Researcher: This site on a Pseudomonadota protein listed as superoxide dismutase offers a largely greasy helix, with a lysine at one end and a strand alongside. How does a nanobody cover the oily side chains while satisfying the polar groups?
The target sequence is: MKTFVILTRRADGAAEHFKRLAKPEVLHVWQGFADGIVRAVHGLVAGPGAAFELESATFEEARDYIEALPYVRENLLHVQYCALKPFSDYEKLVSA
The starting nanobody is: QVQLVESGGGLVQAGGSLRLSCAASGSIYRIAVAGWYRQAPGKERELVAAIIDDDSTIYADSVKGRFTISRDNAKNTVYLQMNSLKPEDTAVYYCNFLVIYRDELWEEYRLYWGKGTPVTVSS

In silico complex, binder last:
Amino acid sequence: MKTFVILTRRADGAAEHFKRLAKPEVLHVWQGFADGIVRAVHGLVAGPGAAFELESATFEEARDYIEALPYVRENLLHVQYCALKPFSDYEKLVSA
Amino acid sequence: QVQLVESGGGLVQAGGSLRLSCAASGSIYRIAVAGWYRQAPGKERELVAAIIDDDSTIYADSVKGRFTISRDNAKNTVYLQMNSLKPEDTAVYYCNFLVIYRDELWEEYRLYWGKGTPVTVSS
């Protein structure tokens, strides 16, 4: 199943914590790509943050991966999950 | 379009050495992480070593002290020096690069894999 996750910086996060955790963060993301759970990561136009595209067997797997990100574990980011399903409504509308 | 090509694999006696290379073709902006994984028959793929863009490194416990990862950024090439090889090191070795594409309006991460290079360590 596919899950989109939006991660944004919390207002109370200090820059020194982001710098200290940057290496373990990028390694966790790299392992996520290598394991196939992370399909894409993009920056946000509106402000500091990232959008993750995840693929996993269950939502719990996606959540567990995100919660293990160093920035998330240290409560530096707001996290929003959007679990997705295949979209089929256009096919039904056209056929009807 | 980026392609990764491994080289330097082959057959070697236990206690011997091999040097693997992984070179990228094409234009890449910045390699955030480069690494080596391996997969033996009937086993899951496992991390062997990684190097970050500040040259800090990590190694699997099974290869610490025997394997050394290094890089040449001018050539977009990453190396794995494998010394004191054991039959347990027999596997197909895959390199990968996590590449960052960034400009003023856009940021994207992409992972590229090599095709793999087989390593066989005989007793």

Modeller: All the structures and binding outcomes here are computational predictions, not measurements. Numbering runs sequentially along each chain, with no antibody scheme. The binder starts with its framework and loops around target W30, and its CDR3 backbone paired with the target strand.

Researcher: The first round is L98→V + L111→I. In CDR3, L98 rests on target W30 and F33, and L111 on target F33 and A34.

Modeller: It ranks far worse, with no reliable pose. Both replacements branch close to the backbone, which may fit these aromatics poorly.

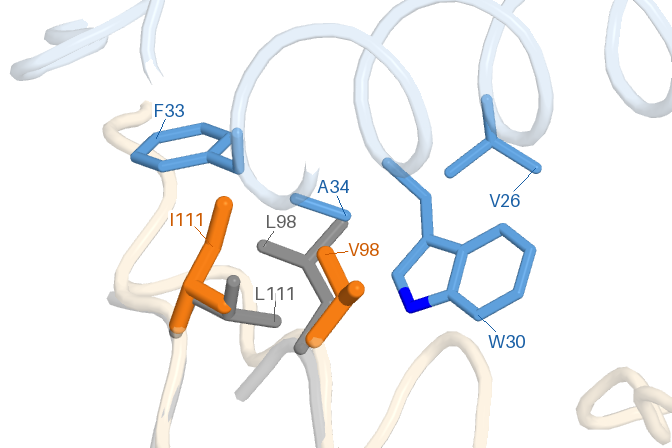
L98→V + L111→I near target W30, F33 and A34, with old side chains gray, new ones orange and target residues blue. The close-ups each come from a single predicted structure, whose polar contacts are dashed; the text follows the consensus of the predictions, so the two can differ.

Researcher: What about G35→M + I58→Y? G35 in CDR1 grazes target W30, and I58 in CDR2 lies against target L27.

Modeller: Far worse, and no dependable binding mode emerges. Either larger side chain could crowd the helix.

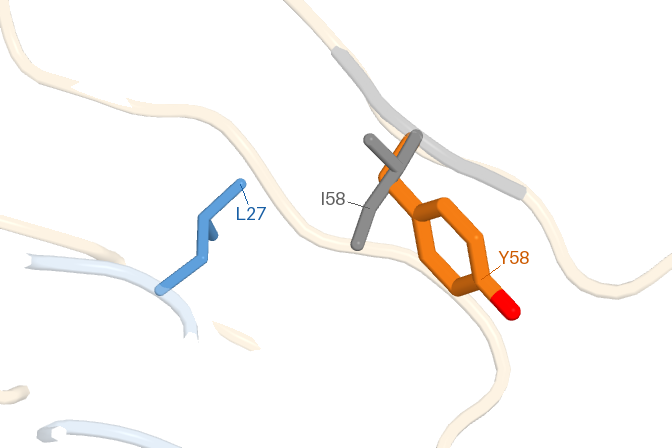
I58→Y beside target L27.

Researcher: Next is I52→L + Y109→L. I52 contacts target K23 and L27. Y109 touches target F33 and hydrogen-bonds to target V41, backbone to backbone.

Modeller: This ranks better and becomes the baseline. Those contacts persist, L109 adds packing against target V41, and binder R45 gains a hydrogen bond to the backbone of target A34. Leucine may fit better between helix and strand, though the two edits share the credit.

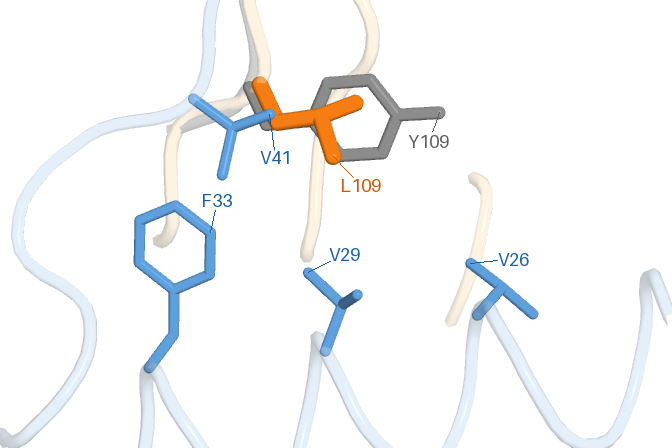
Y109→L among target V26, V29, F33 and V41.

Researcher: And V33→Y + D54→W + E108→Q? Binder V33 meets target V26 and W30, D54 forms a salt bridge with target K23, and E108 leans on target H42.

Modeller: The variant ranks far worse and has no trustworthy pose. Added bulk and the loss of a charge partner are both plausible causes.

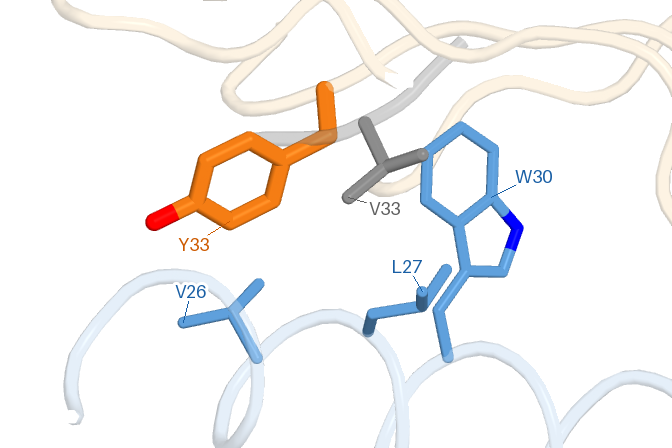
V33→Y near target V26, L27 and W30.

Researcher: How does G35→W + S56→Y fare? G35 only brushes target W30, as S56 does target K23.

Modeller: It ranks far worse. Y56 reaches target K23, but W35 finds no stable contact and the pose shifts. Binder N96 loses its packing and hydrogen bond to target W30, and the R45 bond goes too. Together with the methionine variant, this suggests little room at 35.

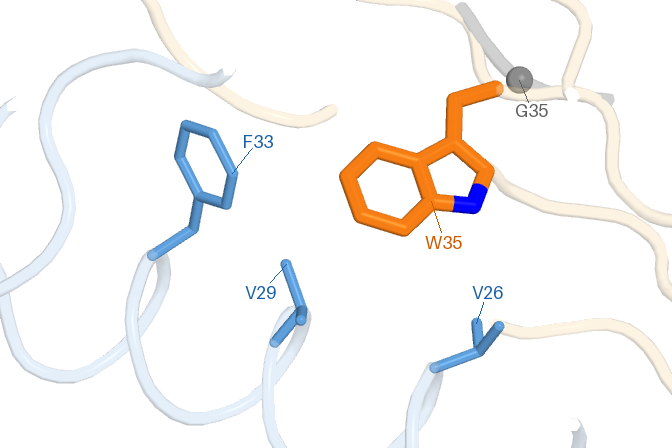
G35→W with target V26, V29 and F33, the old binder overlaid on the new pose.

Researcher: Consider L98→G + L109→W. L98 covers target W30 and F33, while L109 covers target F33 and V41.

Modeller: Far worse, without a credible pose. Glycine probably leaves a cavity, and tryptophan may overfill the neighbouring space.

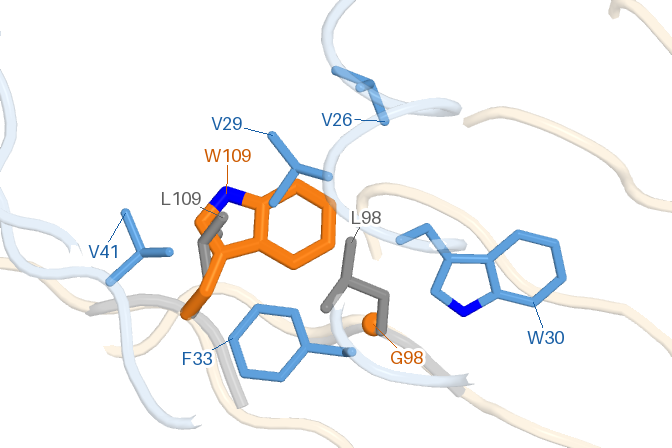
L98→G + L109→W near target W30, F33 and V41.

Researcher: Now A34→M + S56→D + L105→N. Binder A34 has no consistent target contact, S56 grazes target K23, and L105 skims target V45.

Modeller: That ranks better, so all three carry forward. D56 packs against target K23 and forms a salt bridge with it, while M34 and N105 make no lasting contact. A second carboxylate by the lysine is the likeliest explanation, but it is not tested alone.

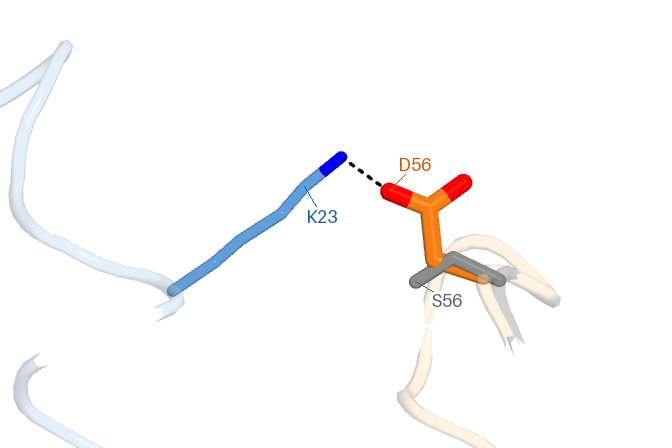
S56→D beside target K23.

Researcher: What happens with A32→L + L111→K? A32 in CDR1 just reaches target V26, and L111 sits on target F33 and A34.

Modeller: The ranking is far worse, although L32 packs against target V26 and binder E108 gains a hydrogen bond to target H42. K111 keeps target F33 but loses A34. A charge on this oily patch may cost more than the new contacts repay.

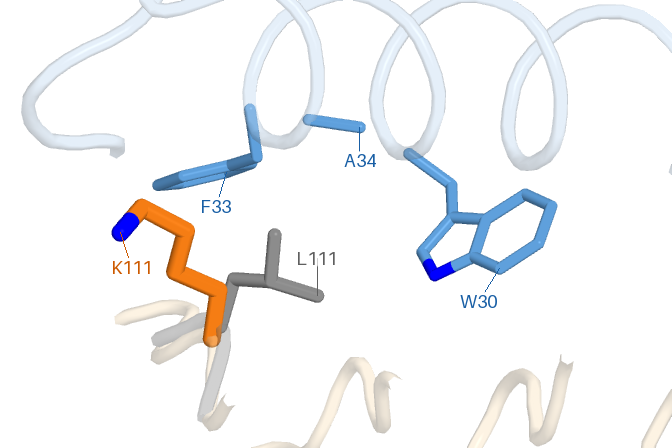
L111→K near target W30, F33 and A34.

Researcher: Take A32→Y + I100→L. A32 again only grazes target V26, and I100 has no regular contact.

Modeller: The pair ranks better and joins the baseline. Y32 lies against target V26, plausibly covering surface that alanine leaves exposed. L100 still makes no steady contact, though an indirect contribution is possible. Binder D56 loses its packing on target K23 but keeps the salt bridge.

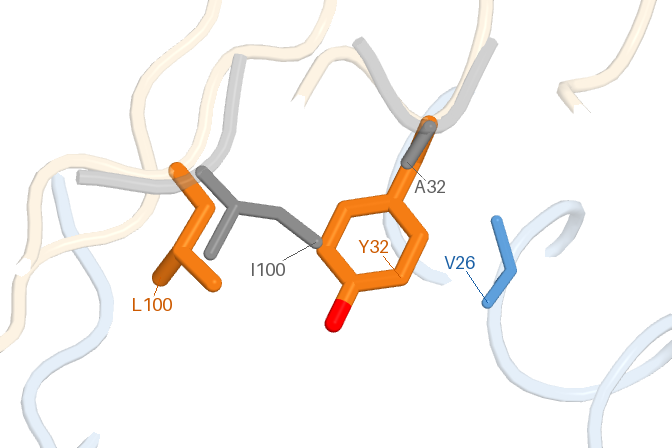
A32→Y + I100→L, with target V26.

Researcher: And V33→R + D56→N + R110→D? Binder V33 touches target W30, D56 pairs with target K23, and R110 brushes target F33, R39 and A40.

Modeller: This one ranks far worse, with no convincing pose. It puts a long, charged side chain by the tryptophan and removes a salt bridge, either of which could hurt.

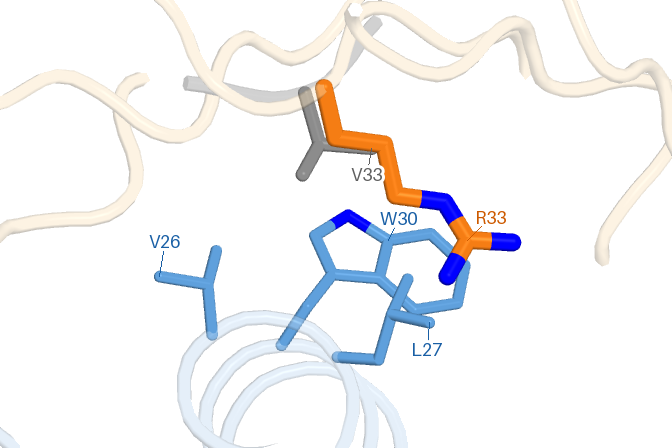
V33→R near target V26, L27 and W30.

Researcher: Along the strand, what of E107→Q + E108→Q + L109→F? E107 and L109 make backbone bonds to target G43 and V41. E108 touches target H42, and L109 also meets target F33.

Modeller: They rank far worse. Q108 and F109 keep the old contacts, but Q107 loses the bond to target G43 and only skims the strand. Weaker strand pairing may be responsible, whichever edit causes it.

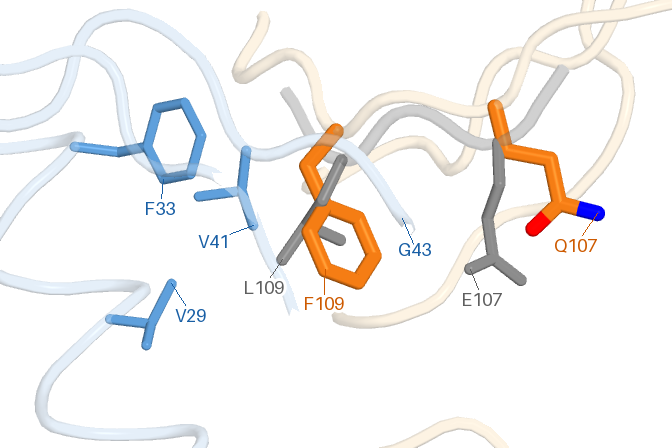
E107→Q + L109→F near target F33, V41 and G43.

Researcher: Then A50→L + L111→Y? A50 in CDR2 sits against target W30, and L111 against target F33 and A34.

Modeller: Far worse. Both new residues contact target W30, and binder Y37 gains a hydrogen bond to it. However, binder N96 loses its own bond to that tryptophan, and L47 loses contact with it. The extra bulk seems to disturb a close-fitting pocket.

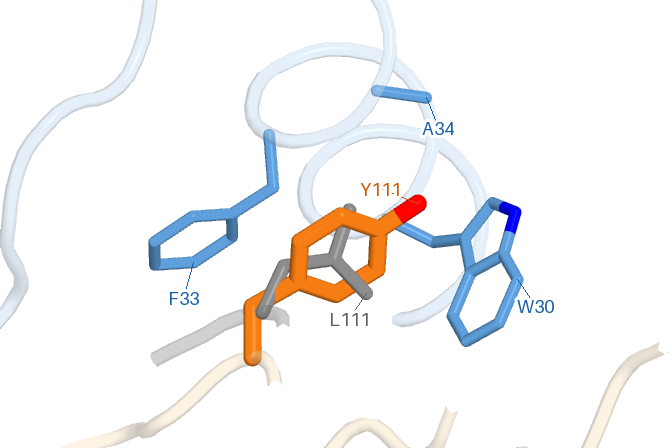
L111→Y near target W30, F33 and A34.

Researcher: What about L98→P + E107→I + L109→I? L98 contacts target W30 and F33, and the other two pair with the target strand.

Modeller: The result ranks far worse, and its placement is uncertain. Proline removes a backbone hydrogen-bond donor and may distort CDR3, but the isoleucines could also contribute.

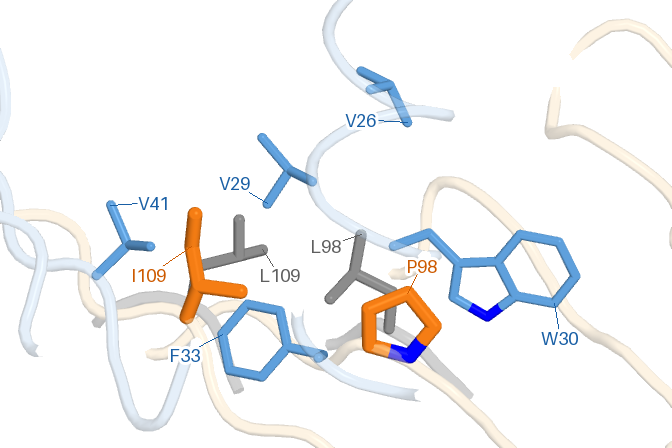
L98→P + L109→I overlaid near target W30, F33 and V41.

Researcher: How about Y32→F + L98→I? Y32 rests on target V26, and L98 on target W30 and F33.

Modeller: It ranks far worse, even though both positions keep their partners. Binder D56 regains packing on target K23, while L111 loses target A34. These small contact changes hardly explain so large a drop; side-chain shape or the missing hydroxyl may matter.

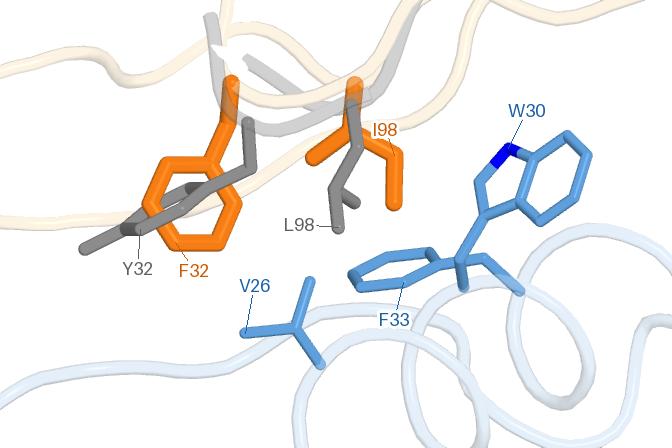
Y32→F + L98→I near target V26, W30 and F33.

Researcher: Next, V33→D + L52→D. Binder V33 touches target W30, and L52 spans target K23 and L27.

Modeller: That ranks far worse. D33 stays against target W30, and D52 forms a salt bridge with target K23 but gives up L27. Stripping water from carboxylates on a greasy surface probably outweighs the added ion pair.

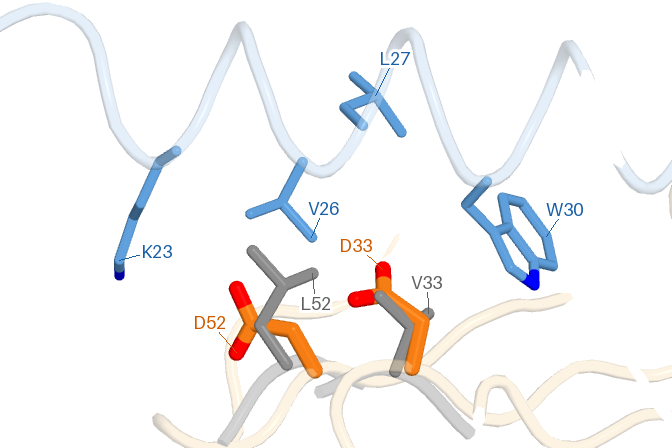
V33→D + L52→D near target K23, L27 and W30.

Researcher: And D54→S + E107→T + L109→Q? D54 pairs with target K23, E107 with target G43, and L109 with target V41 while touching F33.

Modeller: Far worse, with no well-defined pose. Losing both a salt bridge and a nonpolar side chain could account for it.

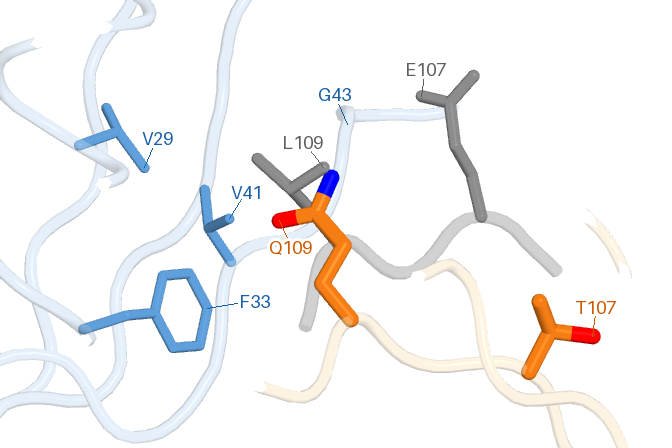
E107→T + L109→Q near target F33, V41 and G43.

Researcher: Which design comes out best overall?

Modeller: The one carrying A32→Y + A34→M + I52→L + S56→D + I100→L + L105→N + Y109→L. It ranks far better than the start, with a confidently predicted interface.
Its sequence is: QVQLVESGGGLVQAGGSLRLSCAASGSIYRIYVMGWYRQAPGKERELVAAILDDDDTIYADSVKGRFTISRDNAKNTVYLQMNSLKPEDTAVYYCNFLVLYRDENWEELRLYWGKGTPVTVSS

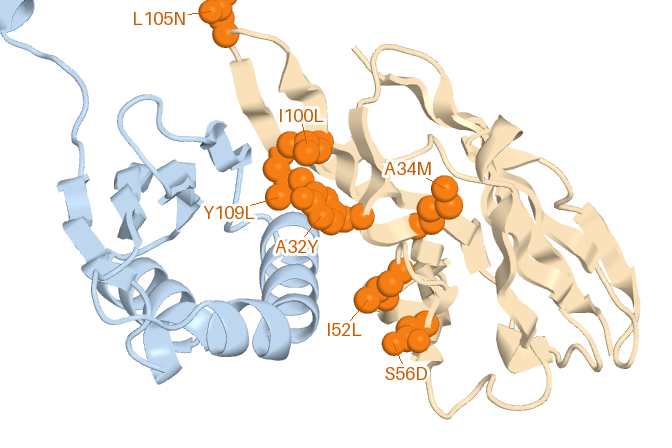
The final complex, with the target pale blue, the binder pale orange and the changed side chains as orange spheres.

Researcher: So what does this target want from a binder?

Modeller: The predictions favor a snug pocket for target W30, built from binder V33, Y37, L47, A50 and L98, with N96 supplying a hydrogen bond and position 35 left as glycine. They favor leucines at 98, 109 and 111 around target F33, and backbone pairing from binder 107 and 109 to target G43 and V41. Binder Y32 covers target V26, L52 and I58 cover target L27, and aspartates at 54 and 56 meet target K23.

Because the edits come in groups, these preferences are inferences. The predictions argue against extra bulk around the tryptophan, charges on the oily patch and losing the acids beside the lysine. Even isoleucine or valine in place of the leucines around target F33 appears only in designs that rank far worse.